A minibinder for an SRPBCC domain-containing protein

The target is an SRPBCC domain-containing protein.

Target sequence: MPTITAEIIINGKPEKVREHFLKLENHSNWNPFFTKVSMYKKKDATATEVQPGDRLEIEMKPEGWSSSTMMYPRVLANTVTEFVWKGDLIFSWIFSGTHSFVFMPQANDEGKIAYTRLVQSETFSGVLVPLLTWMGLFSSTEKSFHALNEALKEQVEQLE

Starting binder sequence: EFSEEILEFLEFFLNELERVYEYAEEYAKENPDESDQAKSFLNFLEIMMEFVREQKKKYKKRAR

Modelled complex:
Amino acid sequence: MPTITAEIIINGKPEKVREHFLKLENHSNWNPFFTKVSMYKKKDATATEVQPGDRLEIEMKPEGWSSSTMMYPRVLANTVTEFVWKGDLIFSWIFSGTHSFVFMPQANDEGKIAYTRLVQSETFSGVLVPLLTWMGLFSSTEKSFHALNEALKEQVEQLE
Amino acid sequence: EFSEEILEFLEFFLNELERVYEYAEEYAKENPDESDQAKSFLNFLEIMMEFVREQKKKYKKRAR
């Protein structure tokens, strides 16, 4: 069960970083990894926040790949500290990924919470893992996690 | 040696992916509520099968 983790320090409070990330429709403007993010088949999307049990429609383009793929993960958690989803290729035994974003508060030199330690990770399972490893998916995904983290940092820090 | 064993494995694996592709097509017909997910899986299977075909070409070149 491979796990990929990437982290970054963002000059912005955790709630600000999380709030920006959860503006789902904006991902197509800044996110090099998830080129489209929206609520899946939720006709009245006036809810201010995605909830556990909701499904997302995500267009994903791993670093170095010529094509994108669509996925429809189900949100497992959306709290002040973490946003988690799980995506299966039809069945979890074929291929499954549990993707998490943790917005950890971090104090500045004066002891005040001013930074976010963003930890993006994903754990993969299923019978396709060996093939996808050979195809370089997890290496490409790791690079994409870092690119996403850098892009989010730029977005948040530019807002000031 | 290793190239020949790898070529046999790749041929077997490609055949199994093609069978999974056929099952996924049937799944999509039987589960219209999951048709978007099934289409995504079929597309991903096509990418995987193309990768395997490319590896077969690569290893045939080495096995000469």

Every structure and binding effect described here is predicted by computation, not measured.

The p.Ile6Ala variant is built from the starting binder, the first baseline, and is predicted to bind neither more nor less strongly. Neither isoleucine nor alanine at this site in the binder's first helix keeps a lasting hold on the target, so the shorter side chain has little to lose. The baseline keeps Ile6.

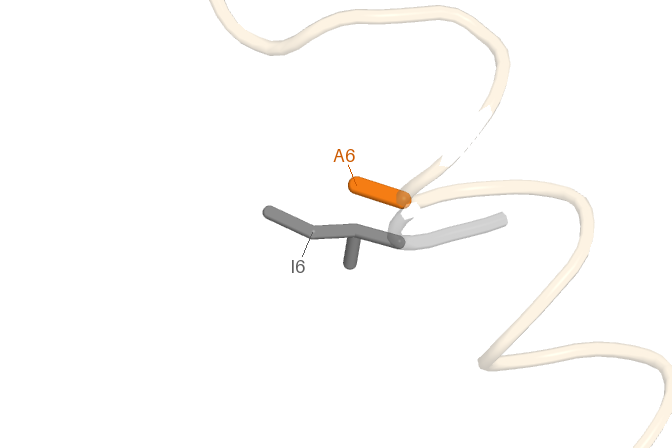
The p.Ile6Ala site, with the old side chain in gray, the new one in orange and no target residue near enough to draw (these are otherwise blue). In every panel, a dashed line is a polar contact in that particular model; the text follows the consensus of the predictions, so the two can differ.

Put simply, p.Lys57Ala leaves the binder sticking to the target just as before, by prediction. This position in the second helix has no settled partner on the target with either residue, which suggests that the lysine's positive charge contributes little to recognition. The swap is set aside.

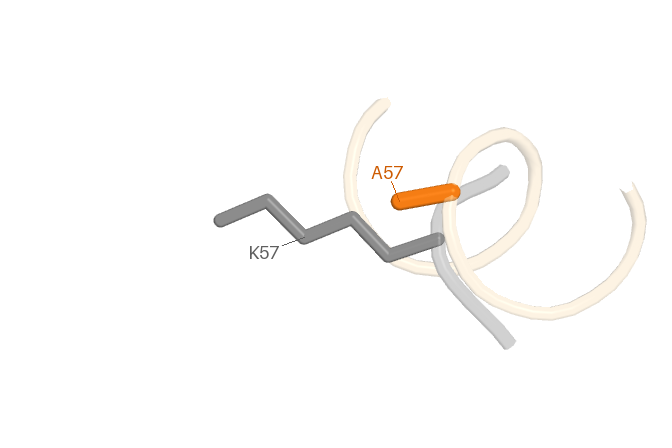
The p.Lys57Ala site, with no target residue near enough to draw.

Judged against the baseline, p.Tyr27Asn confers diminished predicted binding. Tyr27, in the binder's first helix, lies against Ile90 and Phe91 in a target loop, whereas asparagine only grazes Ile90. A small polar amide is probably a poor substitute for an aromatic ring over these hydrophobic side chains, and Tyr27 stays.

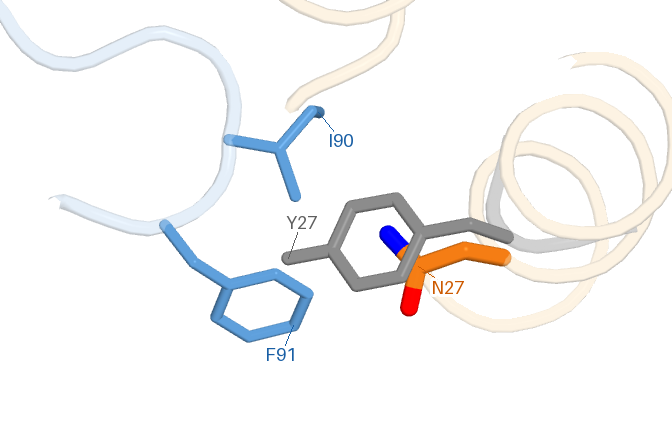
The p.Tyr27Asn swap with target Ile90 and Phe91.

Bearing p.Glu16Leu, the binder is expected to bind more strongly. The glutamate, in the first helix, has no regular contact with the target, but leucine settles against target Val127. Along the same helix, binder Ile6 and Phe9 gain target Trp134, and binder Phe13 gains target Leu128. Replacing a charge with hydrocarbon seems to seat the helix better on this nonpolar surface. The variant becomes the baseline.

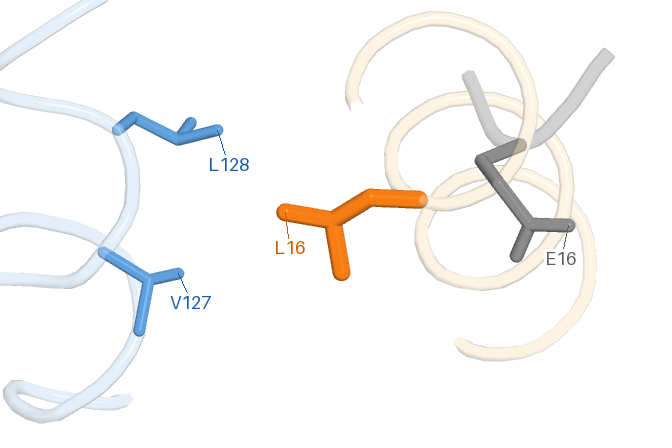
The p.Glu16Leu swap with target Val127 and Leu128.

Think of p.Phe13Leu as a predicted downgrade to binding. From the first helix, the phenylalanine ring spans Leu128, Pro130 and Leu131 in a helical stretch of the target, while leucine merely brushes Leu131. Binder Ile6, Leu16 and Val20 also lose their respective contacts with target Trp134, Val127 and Ile94. Hydrophobicity alone appears insufficient here without the ring's breadth, and Phe13 is retained.

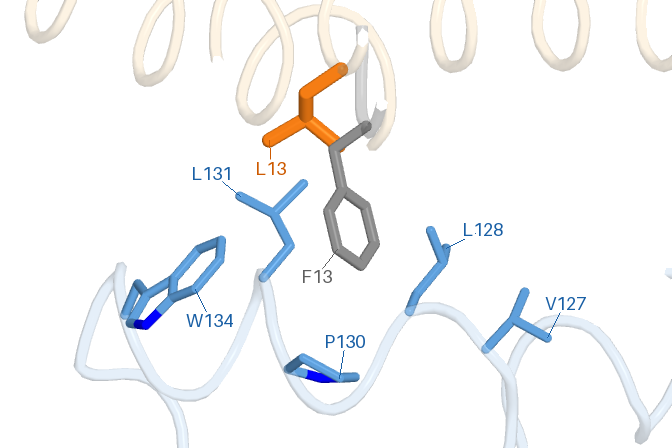
The p.Phe13Leu swap with target Val127, Leu128, Pro130, Leu131 and Trp134.

Given p.Leu10Val, binding is expected to be essentially unaltered. Both side chains reach target Trp134 from the first helix. Other contacts shift: binder Phe13 trades target Leu128 for Trp134, while binder Phe9 leaves Trp134 and binder Gln37 leaves target Arg55. A smaller aliphatic group seems adequate beside the tryptophan, but the baseline keeps Leu10.

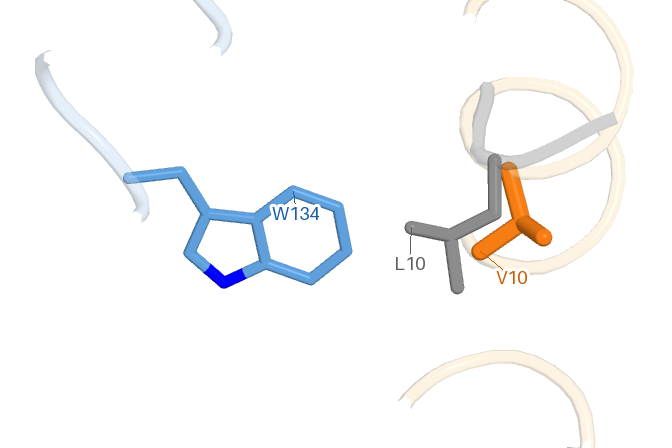
The p.Leu10Val swap with target Trp134.

The p.Leu17Asn variant, built from the same baseline, is predicted to be much the weaker binder. Leu17, in the first helix, nestles against target Leu128 and Leu131, and asparagine holds neither. Binder Ile6 and Phe9 also let go of target Trp134, as binder Phe13 does of Pro130. The two side chains are similar in size, so polarity is the likely cause: an amide finds no hydrogen-bond partner in leucine side chains. The swap is dropped.

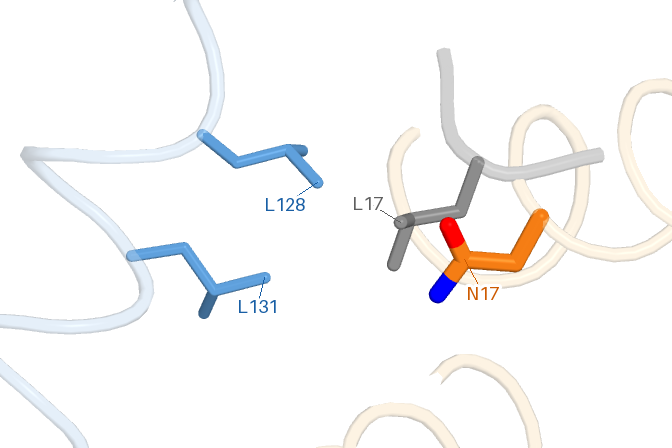
The p.Leu17Asn swap with target Leu128 and Leu131.

In plain terms, p.Phe9Val makes the modelled binder stick more tightly. Phe9, in the first helix, rests against target Trp134, which valine hardly reaches. Binder Gln55 and Tyr59 also lose their hold on Trp134, and binder Phe13 loses target Leu128. These contacts, all diminished, do not explain the improvement. The variant becomes the baseline, carrying Val9 along with Leu16.

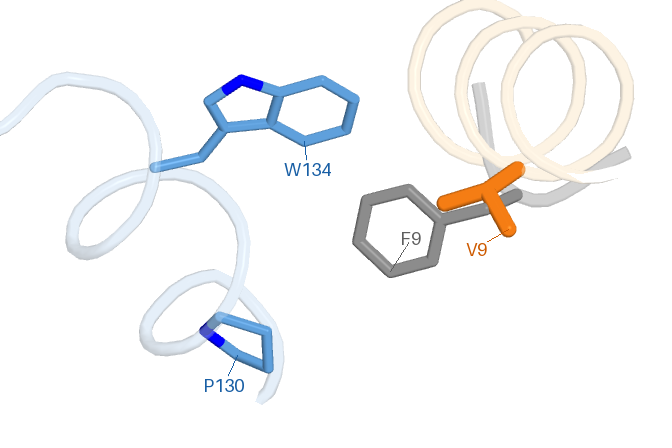
The p.Phe9Val swap with target Pro130 and Trp134.

Relative to this baseline, p.Leu16Asn confers weaker predicted binding. Leu16 now only skims target Val127 and Leu128, yet asparagine gives up even that. Binder Phe13 and Val20 part from target Pro130 and Ile94, respectively, and the salt bridge from binder Glu34 to target Arg55 disappears. Since leucine is predicted to outperform both glutamate and asparagine, the position seems to favor nonpolar character over polar groups, charged or not. Leu16 remains.

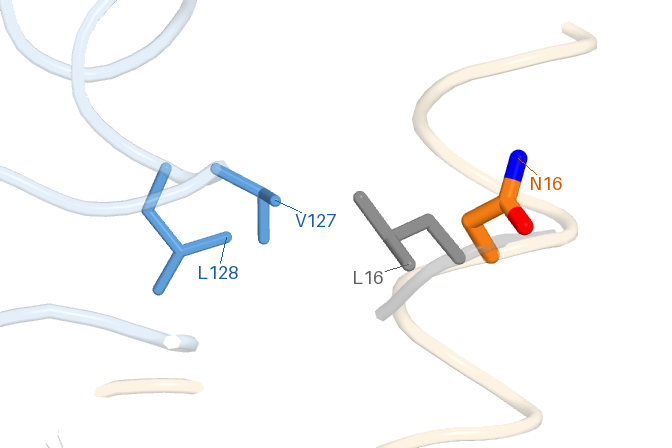
The p.Leu16Asn swap with target Val127 and Leu128.

With p.Met48Leu, the binder is predicted to bind less strongly. Met48 extends from the second helix into a cluster of target Leu128, Leu131, Leu132 and Met135. Leucine keeps the others but misses Leu128. Methionine's long, flexible, unbranched chain probably fits this space in a way that a shorter, branched one cannot, and it is kept.

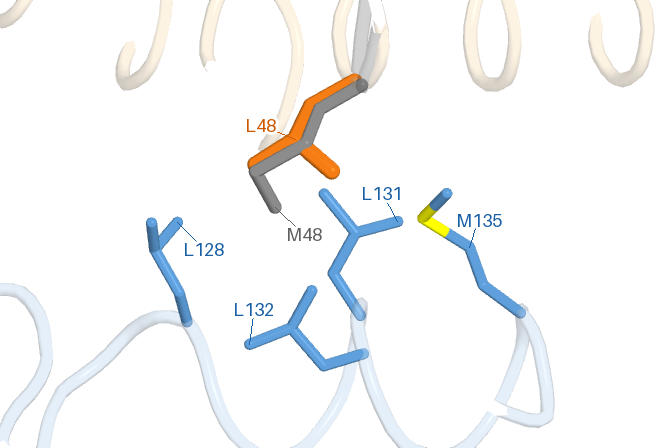
The p.Met48Leu swap with target Leu128, Leu131, Leu132 and Met135.

The p.Gln55Lys swap counts as a downgrade to computed binding. Gln55, in the second helix, lightly touches target Trp134, and lysine makes no persistent contact. A positive charge may be unwelcome at this hydrophobic edge, although so faint a contact is thin evidence for any cause. The baseline keeps Gln55.

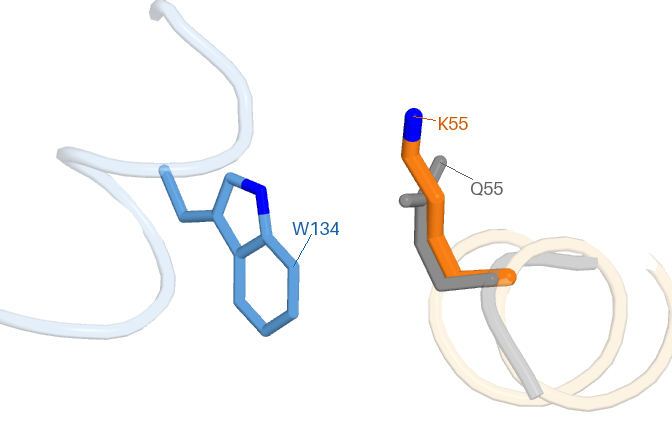
The p.Gln55Lys swap with target Trp134.

For p.Ile47Thr, the expectation is roughly unchanged binding. Ile47, in the second helix, only skirts target Ser67 and Met135. Threonine retains the light touch on Met135, while binder Gln37 loses target Tyr40. The site seems peripheral enough to accept a small polar group, but the swap is not adopted.

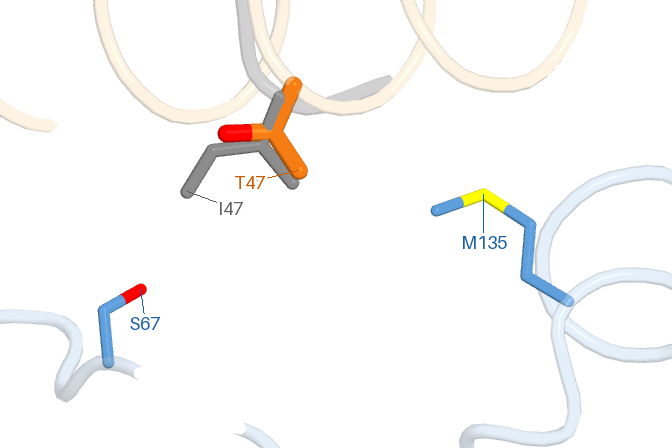
The p.Ile47Thr swap with target Ser67 and Met135.

The p.Leu10Phe variant is made from the baseline and is the weaker binder in prediction. Phenylalanine still meets target Trp134, and binder Gln55 gains that contact too, but binder Ile6 loses it and binder Phe51 loses target Leu131. With valine tolerated here earlier, the likely problem is bulk, the ring disturbing how its neighbors fit. Leu10 stays.

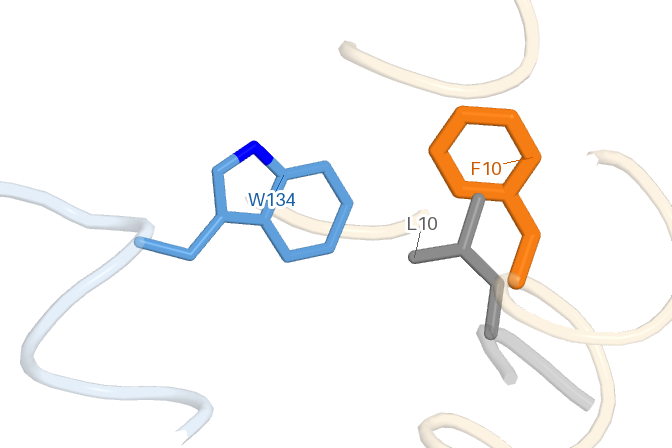
The p.Leu10Phe swap with target Trp134.

Simply stated, p.Asp36Ile is expected to leave the binder sticking about as well as before. Asp36, early in the second helix, hydrogen-bonds to target Tyr40 and lies against it and Tyr72; isoleucine keeps only Tyr72. Binder Ser40 loses its hydrogen bond to the backbone of target Met70, and binder Phe41 loses target Ile94. However, binder Ala24 and Leu45 gain target Ile90 and Leu89, respectively, which may offset those losses. The baseline is unchanged.

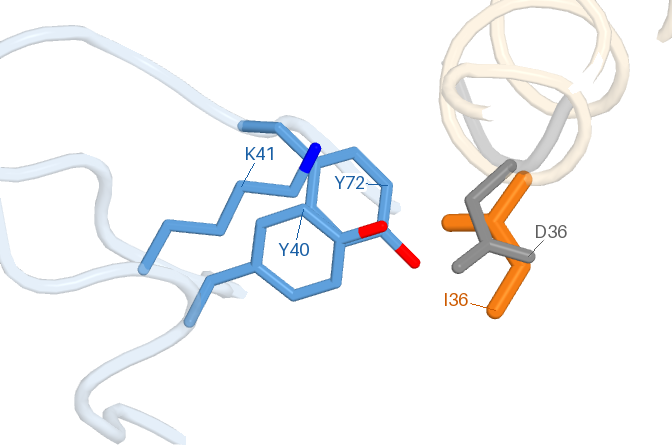
The p.Asp36Ile swap with target Tyr40, Lys41 and Tyr72.

Set against the baseline, p.Ala24Tyr confers no clear change in predicted binding. From the first helix, tyrosine lies against target Ile90, which alanine scarcely reaches. Binder Gln37 gains a hydrogen bond to target Arg55 but leaves Tyr40, and binder Phe41 loses target Ile90 and Ile94. The new ring appears to redistribute contact without a net gain, and Ala24 stays.

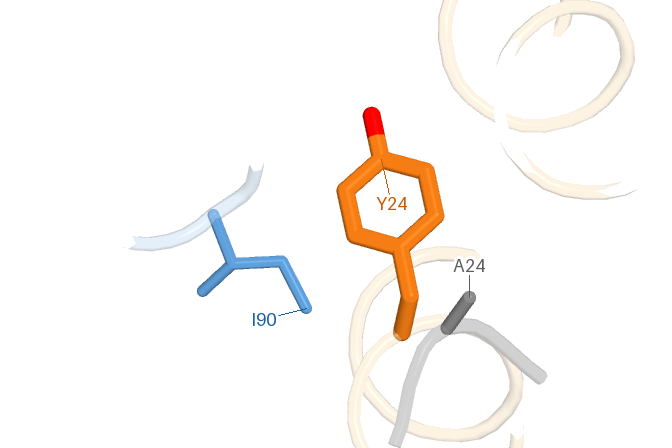
The p.Ala24Tyr swap with target Ile90.

Carrying p.Met48His, the binder is predicted to bind far less strongly. Histidine keeps target Leu132 and Met135 but loses Leu128 and Leu131. Binder Phe51 loses Leu131 as well, although binder Leu16 gains Leu128. A rigid, polar ring probably lacks both the reach and the nonpolar surface this cluster favors, which would explain why it fares worse than leucine. Met48 is retained.

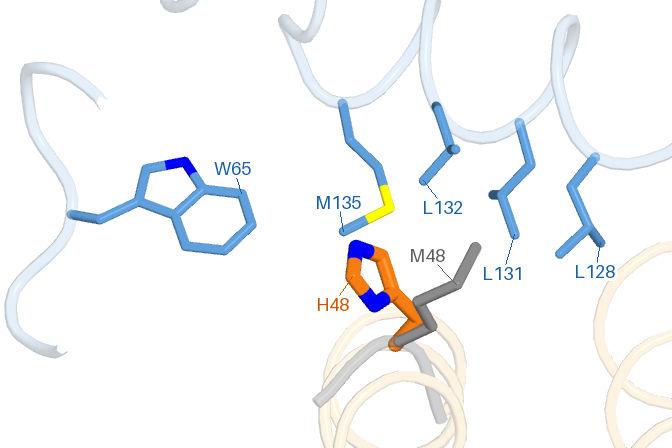
The p.Met48His swap with target Trp65, Leu128, Leu131, Leu132 and Met135.

Regard p.Val20Leu as a predicted upgrade to binding. Val20, in the first helix, contacts target Ile94, and leucine keeps that contact while also reaching target Leu128. The extra carbon apparently lets it bridge the target's loop and helix. The variant becomes the baseline.

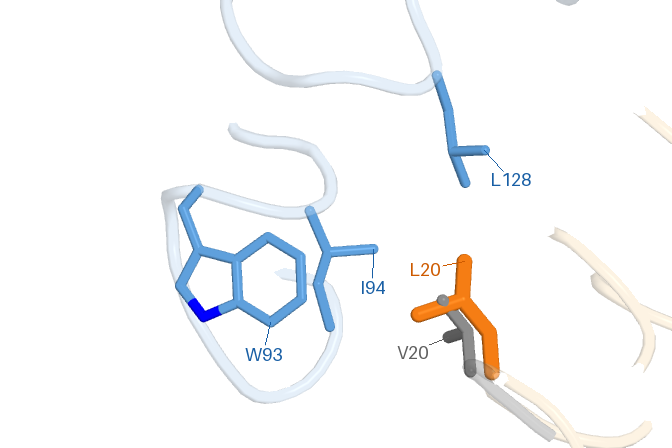
The p.Val20Leu swap with target Trp93, Ile94 and Leu128.

The best design overall combines p.Glu16Leu, p.Phe9Val and p.Val20Leu. It is predicted to bind far better than the starting binder, and its interface is modelled with confidence.

Final binder sequence: EFSEEILEVLEFFLNLLERLYEYAEEYAKENPDESDQAKSFLNFLEIMMEFVREQKKKYKKRAR

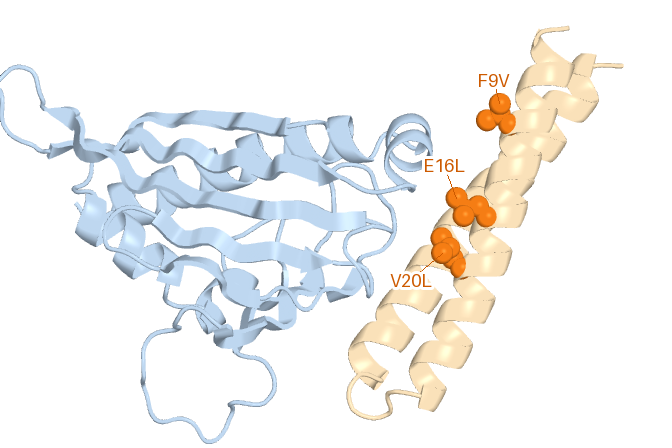
The final complex, with the target in pale blue, the binder in pale orange and the side chains that differ from the start as orange spheres.

The predictions favor a binder that covers the target's hydrophobic helix, from Leu128 to Met135, and its loop from Leu89 to Ile94 with well-fitted nonpolar side chains. On the binder, that means a broad ring at 13, leucine at 16, 17 and 20, tyrosine at 27 and flexible methionine at 48. Near target Trp134, modest size is favored: valine at binder position 9, and leucine or valine at 10. Binder Phe41, Phe44 and Phe51 also carry the modelled interface, though no variant tests them. At the polar edge, binder Glu34, Asp36 and Ser40 pair with target Arg55, Tyr40 and the Met70 backbone, but the hydrogen bonds from Asp36 and Ser40 appear replaceable.

The predictions argue most strongly against asparagine at binder position 17 and histidine at 48, both polar groups amid the target's leucines. They also disfavor polar residues at 16, asparagine at 27, leucine at 13 or 48, phenylalanine at 9 or 10, and lysine at 55.